# Designing a minibinder for D-glycero-beta-D-manno-heptose 1-phosphate adenylyltransferase

The target is bacterial D-glycero-beta-D-manno-heptose 1-phosphate adenylyltransferase.

Target sequence: MLSLLKSKLIILPQLLSIVQERKIKGEKLVFTNGCFDVIHVGHLRYLEKAKKLGDFLVIGMNSDSSVRALKGKGRPFVPEMERAEILSALVFVDYIVIFSEMRPDNLIEHLKPDFHVKGGDYRKDDLPESALVEKYGGRVIILEHIPGKSTTCMAEEICRKFK

Starting binder: SRAAAIKEAGEDRALLLRIRYYRLTSQAYGYIGGKDEAAFKEAKKLMKEYETAFLQDFLAGKKDDTKKMSEQLDIAEAALDKLEALVAKFLP

Computed backbone of the complex, before any changes:
């Protein structure tokens, strides 16, 4: 749905303007990043919990080149604009920014989210961005994953079942 | 109304330019980054030119200044045309 993408897909300078206005009103920014390649129920429950931590949720989504650099040949399964359009359809997603760097550090440095959210098998001390978030007074929140739900697990199961 | 239709068309154009910007940015990182430092620096300069113009379009939209919106989208598109030409040199 291009109408949802029109309202939610944004570039960083526009987003910074919006974030500044909303923070002046006392609103809390939640940020999370990821590839979001082949959406599953684990993503939905994760994003709903993330949104509930604050007033608006921004997704930093890896571009196609960024996913390829992180995950290698054959990934992403879904092109970046389709991934963004799918995310835009979720009621708990407010804005989507795409980034081509390997890590979200530039987005975090500019946006200064009140809450930076990561998935369940990370420890705060092991996240490279924890020091960055803590430096400006933000909080890193680790949310539990649903066991066995990942894009890789789904792809492997599909291959096993549909030879 | 005519004014509402013009504004909606401008917002549709702005979306298409954002999609193009993200595609070209992804291609610049994938095909130029780590391979030609001078070209990548130029690509990032062009990305910044787009971003500056696009912010001005957004701010003009808040004032319903459709003329300034169109002018800023023209500047943004010109930056993307240059970026596309640069990226094309590195595509397989």
């Amino acid at each position: 749905m291009l109408s949802l993408l029109k309202s939610k897909l944004i570039i960083l300078p526009q987003l910074l303007s919006i974030v500044q206005e909303r923070k002046i009103k006392g609103e809390k920014l939640v940020f999370t990043n990821g590839c979001f390649d082949v959406i599953h129920v684990g993503h939905l429950r994760y994003l709903e919990k993330a949104k509930k931590l604050g007033d608006f949720l921004v997704i930093g989504m890896n571009s196609d080149s960024s996913v390829r650099a992180l995950k290698g040949k054959g990934r992403p399964f879904v092109p970046e604009m389709e991934r963004a359009e799918i995310l835009s359809a979720l009621v708990f997603v407010d804005y989507i920014v795409i980034f081509s760097e390997m890590r979200p550090d530039n987005l975090i440095e500019h946006l200064k989210p009140d809450f930076h959210v990561k998935g369940g098998d990370y420890r705060k001390d092991d996240l490279p961005e924890s020091a960055l978030v803590e430096k400006y007074g933000g909080r890193v929140i680790i949310l539990e994953h649903i066991p066995g739900k990942s894009t890789t697990c789904m792809a492997e199961e599909i291959c096993r079942k549909f030879k | 109304s005519r004014a509402a239709a013009i504004k909606e068309a401008g917002e549709d154009r702005a979306l298409l330019l954002r999609i193009r910007y993200y595609r070209l940015t992804s291609q610049a990182y994938g095909y130029i980054g780590g391979k030609d430092e001078a070209a990548f620096k130029e690509a990032k300069k062009l990305m910044k030119e787009y971003e500056t113009a696009f912010l001005q379009d957004f701010l003009a939209g808040k004032k319903d200044d459709t003329k300034k919106m169109s002018e800023q989208l023209d500047i943004a598109e010109a930056a993307l045309d240059k970026l596309e030409a640069l990226v094309a040199k590195f595509l397989p």

Every binding verdict here, like every structure, comes from a computed prediction of the interface, not a measurement.

## The middle of both binding helices

Problem. With the starting binder as the reference, what does D12->W/L15->F/Y22->F do in helix 1?

Solution. It is predicted to be harmless, with no real gain, so the reference stays. Binder W12 trades a salt bridge to target K6 for packing on L2 and K6, and binder F15 keeps the leucine's partners. Binder F22 stays in its hydrophobic patch but loses the hydrogen bonds to the backbone of target I10 and I98, suggesting that the tyrosine hydroxyl is dispensable here.

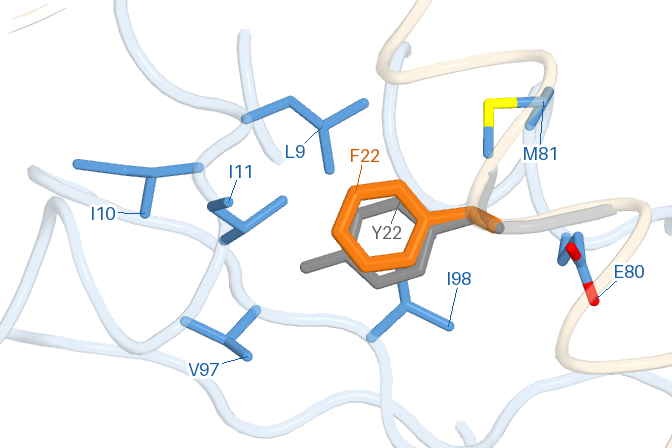
Y22->F among target L9, I10, I11, M81 and I98, with the old side chain gray, the new one orange and target residues blue. Here and below, any dashes link polar atoms that lie close in one sampled model; a bond that most other predictions lack is treated as absent in the text.

Problem. How does Y22->F/S26->T/F54->G fare?

Solution. This mutant is predicted to be very harmful, and it cannot be placed reliably. In the reference, binder S26 hydrogen-bonds to target S65, and binder F54, in helix 2, covers target I11 and Q14. Since Y22->F is tolerated above, crowding by threonine or loss of the ring at 54 may matter more, but neither is isolated.

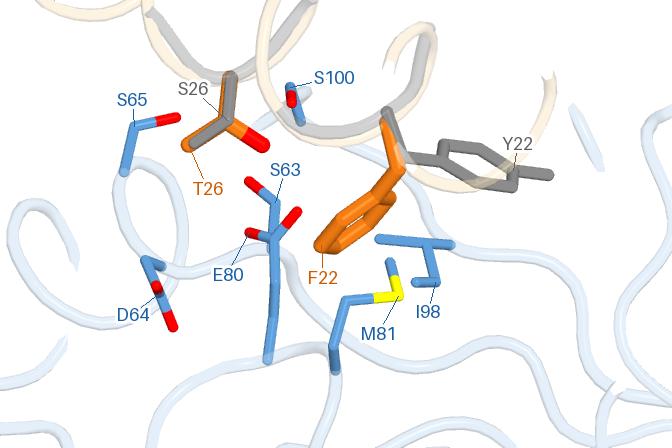
Y22->F/S26->T overlaid on the reference pose, near target S65, M81 and I98.

Problem. What follows from G10->L/I19->M/F54->I?

Solution. The combination is predicted to be helpful and becomes the reference. Binder M19, in helix 1, keeps the isoleucine's contact with target M81 and also reaches L2 and L5, plausibly because methionine is longer and more flexible. Binder I54 still rests on target I11 and Q14, while binder position 10 has no stable partner before or after. Elsewhere, binder R18 gains packing on target I10, and binder K62 a hydrogen bond to target S17. No substitution can take the credit alone.

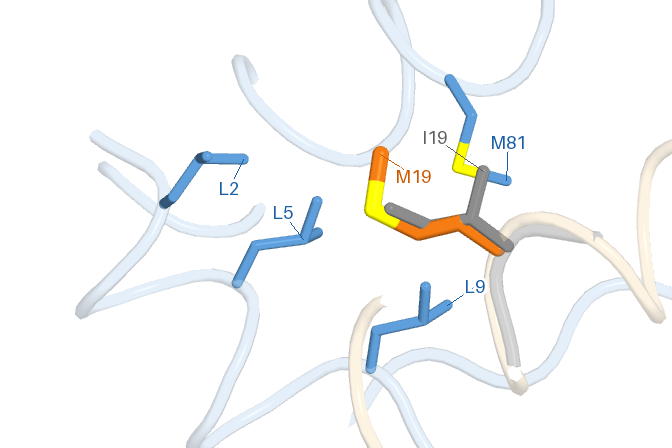
I19->M beside target L2, L5, L9 and M81.

Problem. What is the effect of Y22->M/Y29->T/L55->W?

Solution. The prediction is very harmful, with no dependable binding arrangement. The mutant removes both the ring that fills the patch around target I11, M81 and I98 and the ring lying on target S100 and E101. It also enlarges the side chain facing target P13. Lost aromatic surface, added bulk or both could be responsible.

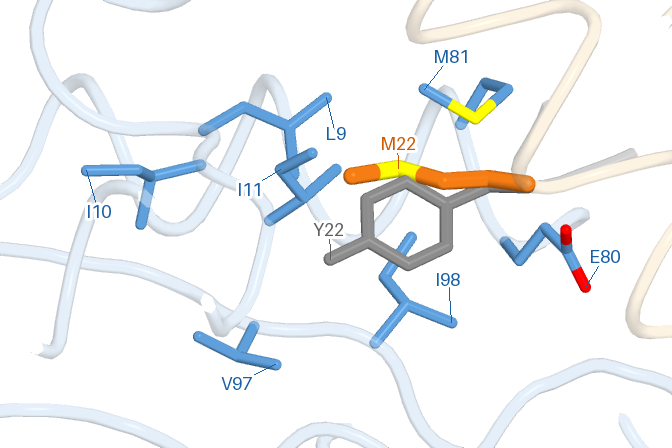
Y22->M with target L9, I11, M81 and I98.

Problem. How does L15->F/I54->G compare with the reference?

Solution. It is predicted to be very harmful. The binder sits differently: its F15 keeps target K6 but loses L2 and L5, and its G54 holds neither of the isoleucine's partners, target I11 and Q14. Because F15 is tolerated in the first mutant, the result probably depends on the surrounding sequence.

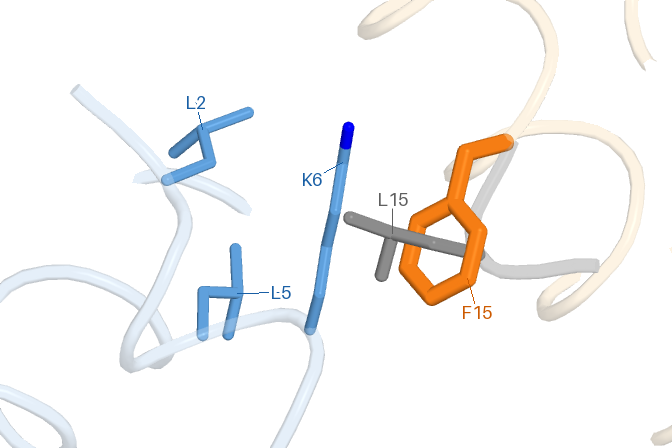
L15->F with target L2, L5 and K6.

Problem. What happens with I54->G/D64->N?

Solution. This pair is predicted to be helpful and is carried forward as the reference. Binder G54 gives up side-chain packing on target I11 and Q14 but forms a backbone hydrogen bond to Q14, perhaps through a closer approach. Binder position 64, in a loop, has no lasting target contact either way, and binder M19 loses target L2. The contacts explain the gain only partly: G54 also appears in two very harmful mutants, and removing the loop's negative charge may contribute.

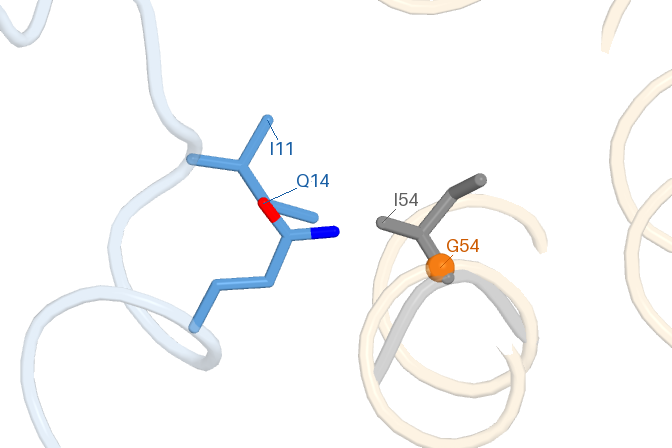
I54->G beside target I11 and Q14.

## The end of helix 2 and the rim of the interface

Problem. What does F58->V/K62->R do to helix 2's hold on the target?

Solution. It is predicted to be harmful. Binder R62 preserves the lysine's hydrogen bond to target S17 and salt bridge to E21. Binder V58 keeps target Q14 but no longer reaches I18, so the shorter side chain is the likelier cause, though it is not tested alone.

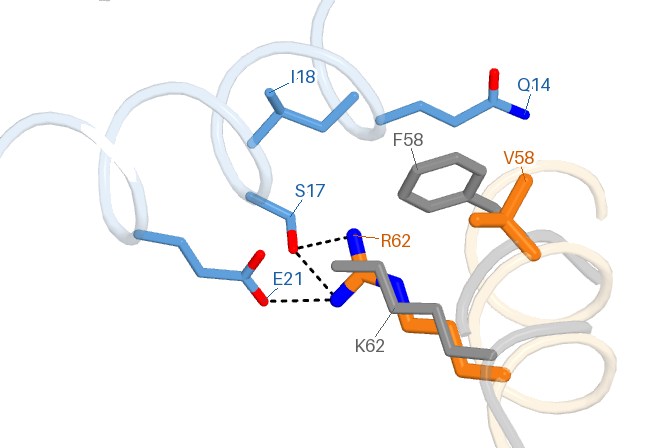
F58->V/K62->R with target Q14, S17, I18 and E21.

Problem. What should be expected of T25->V/L55->I/F58->R?

Solution. Together they are predicted to be very harmful, and the binder's placement becomes uncertain. In the reference, binder T25 only grazes target S100, while binder L55 rests on target P13 and binder F58 on target Q14 and I18. A charged arginine may be a poor cover for the nonpolar I18, but no reliable new contacts confirm this.

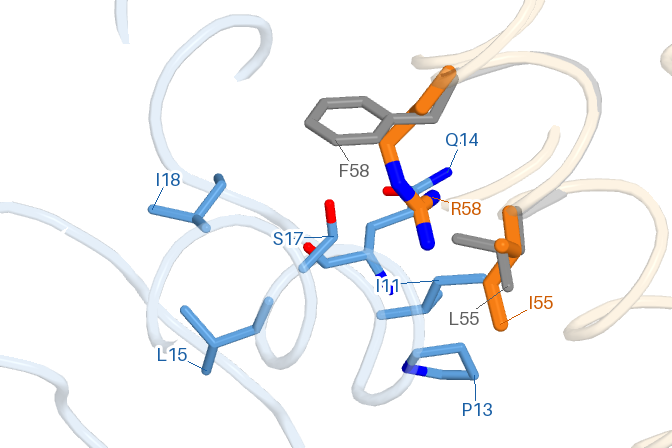
L55->I/F58->R overlaid on the reference pose, near target P13, Q14 and I18.

Problem. How does E11->K/G30->Y/L55->I turn out?

Solution. This mutant is predicted to be very harmful. Binder positions 11 and 30 lose their light touches on target K6 and S65, and binder position 55 leaves target P13. Binder Y22 also loses its packing on target I10, and binder S26 its hydrogen bond to target E80. A tyrosine may not fit where glycine sits close to the target, displacing the binder, although the other substitutions could contribute.

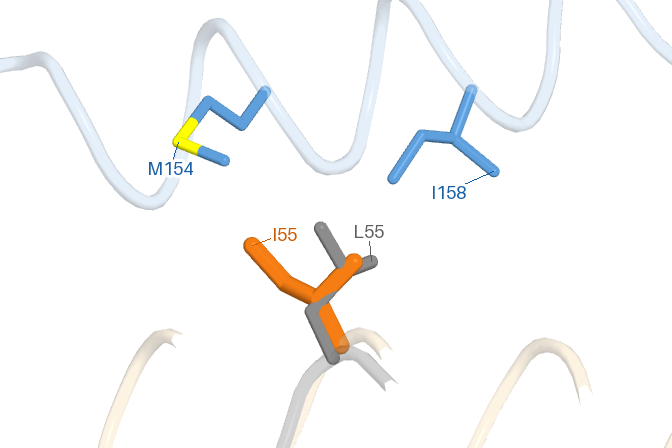
L55->I with target M154 and I158, the reference binder overlaid on the mutant's pose.

Problem. What comes of E8->K/F58->L?

Solution. The pair is predicted to be very harmful and yields no trustworthy pose. Binder E8 only brushes target K6, but a lysine there could bring like charges together. At binder position 58, leucine offers less surface than phenylalanine for covering target Q14 and I18. Either effect could matter.

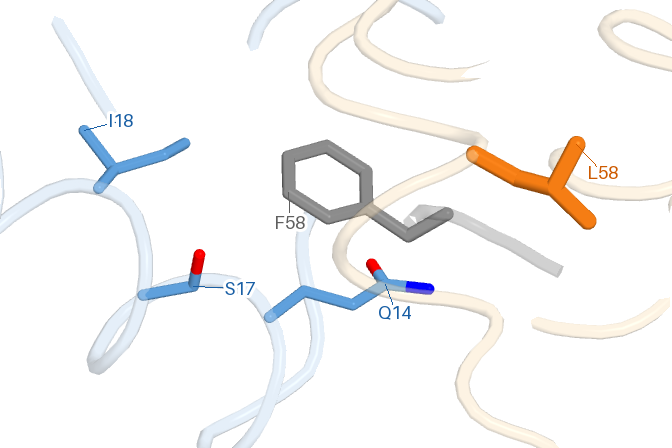
F58->L overlaid on the reference pose, near target Q14, S17 and I18.

Problem. Where does E8->Q/T25->V/L59->K leave the design?

Solution. It is predicted to be harmless but no better, so the reference is kept. Binder Q8 and V25 skim target K6 and S100 as their predecessors do, and binder K59 loses a faint contact with target S17. These rim positions appear to contribute little, which also makes T25->V a less likely culprit in the mutant containing F58->R.

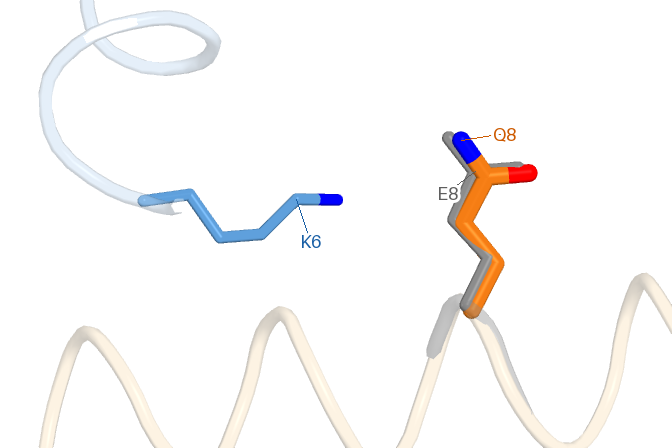
E8->Q near target K6.

Problem. What is the result of L55->I/F58->N?

Solution. The prediction is harmful. Binder I55 still lies against target P13, but the small, polar N58 loses target I18 and scarcely meets Q14. In helix 1, binder R18 gains packing on target L9 while binder Y22 loses target M81. With the proline still covered, the missing ring at 58 is the more plausible explanation.

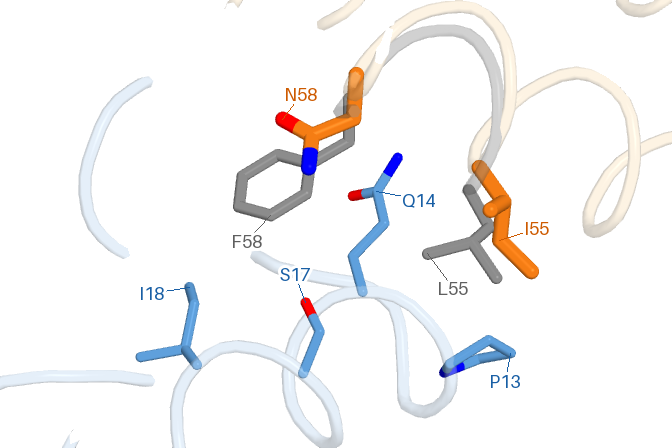
L55->I/F58->N with target P13, Q14, S17 and I18.

## Along the target's N-terminal segment

Problem. How does the design respond to R18->I/Y22->K/G54->D?

Solution. The substitutions are predicted to be very harmful, leaving no credible docking position. In the reference, binder R18 hydrogen-bonds to the backbone of target K6 and L9, which an isoleucine side chain cannot do. Binder K22 would bring charge into the hydrophobic patch, and binder D54 might crowd target Q14. Their shares cannot be separated.

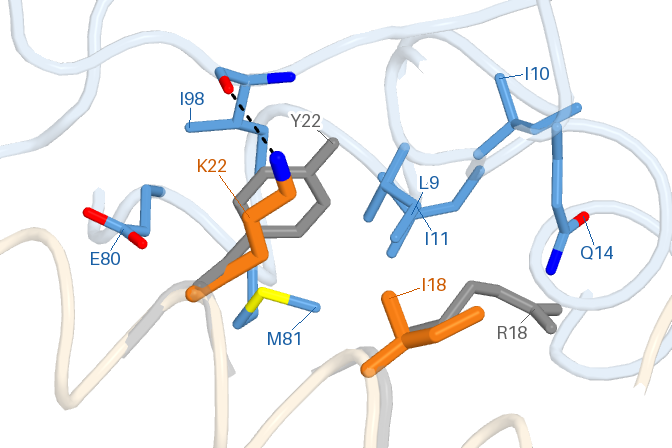
R18->I/Y22->K with target L9, I10, I11, M81 and I98.

Problem. What about E8->R/R18->L?

Solution. This is predicted to be harmless, roughly matching the reference, which stays. Binder R8 loses a marginal contact with target K6, so positive charge at that position can be tolerated. Binder L18 packs only on target L9, giving up the arginine's backbone hydrogen bonds and its contacts with target I10 and I11. Binder Y22 also loses packing on target I10, I11 and M81. The contacts do not explain why these losses cost so little.

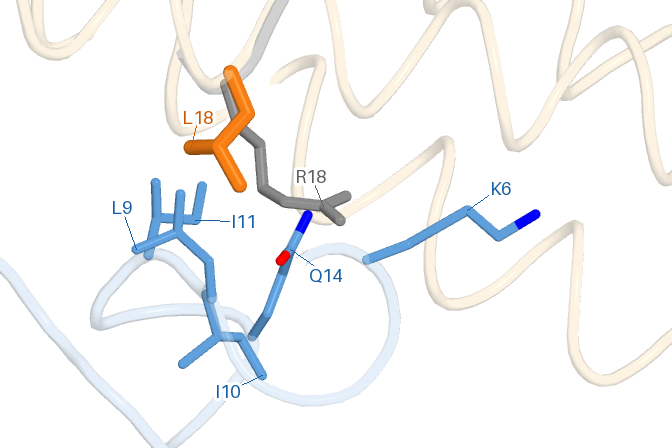
R18->L with target K6, L9, I10 and I11.

Problem. What does L15->D/R18->Y do?

Solution. It is predicted to be very harmful. Binder D15 forms a salt bridge with target K6 but abandons L2 and L5. Binder Y18 lies along target L9, I10 and I11, with hydrogen bonds now to the backbone of I10 and I11. Binder M19 and L55 gain target M1 and Q14 respectively, yet binder Y22 loses target I10 and binder S26 loses its backbone hydrogen bond to target S65. A carboxylate beside leucines, or disturbance of Y22 by the new ring, may outweigh the gains.

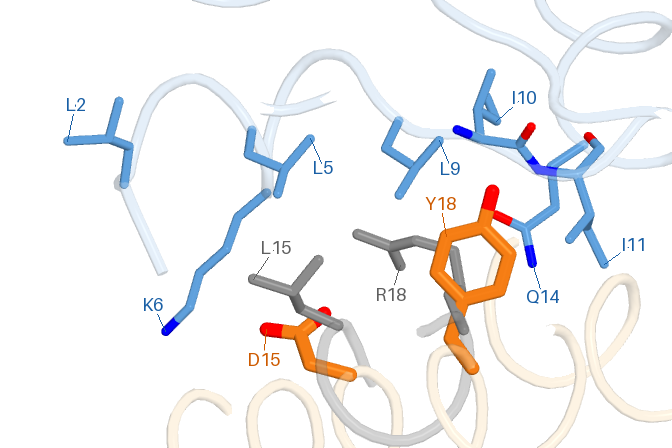
L15->D/R18->Y with target L2, L5, K6, L9, I10 and I11.

Problem. How does D12->S/F58->L fare?

Solution. This pair is predicted to be very harmful. Binder S12 loses the salt bridge to target K6, keeping only a slight touch, and binder L58 holds target Q14 but not I18. The first mutant also loses that salt bridge, but there tryptophan supplies packing instead. Weakening both ends of the interface without compensation may explain the size of the effect.

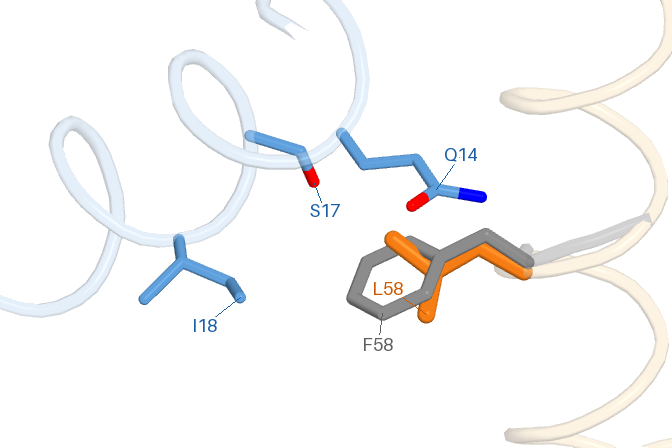
F58->L with target Q14, S17 and I18.

## The whole interface

The best design carries G10->L/I19->M/F54->G/D64->N, with position 54 passing through isoleucine. Together these substitutions are predicted to be very helpful relative to the start, and the interface is modelled with confidence.

Final binder: SRAAAIKEALEDRALLLRMRYYRLTSQAYGYIGGKDEAAFKEAKKLMKEYETAGLQDFLAGKKNDTKKMSEQLDIAEAALDKLEALVAKFLP

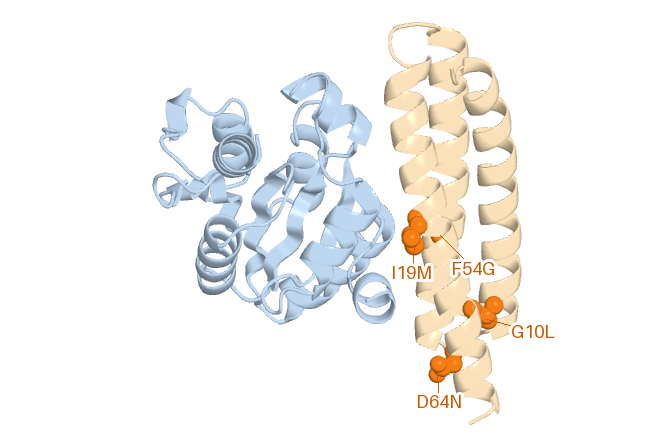
The final complex, with the target pale blue, the binder pale orange and side chains that differ from the start as orange spheres.

The predictions favor a binder whose helix 1 covers the target's hydrophobic surface: an aromatic ring at 22 against target L9, I10, I11, M81 and I98, leucine at 15 against target L2 and L5, and methionine at 19 against target M81. Around these, the favored design keeps binder D12 paired with target K6, binder S26 hydrogen-bonded to target S65 and E80, and binder Y29 over target S100 and E101. Binder R18 bonds to the target backbone, although leucine is tolerated there.

In helix 2, the predictions favor binder L55 on target P13, a positive side chain at 62 for target S17 and E21, and phenylalanine at 58 to reach target I18. Every mutant replacing that ring is predicted to be harmful, though each carries other substitutions too. Glycine at binder position 54 suits only some backgrounds. The changes to avoid, on these predictions, are smaller or polar side chains at binder position 58, loss of the ring at 22, and charge at 15 or 22, even when it offers a new salt bridge.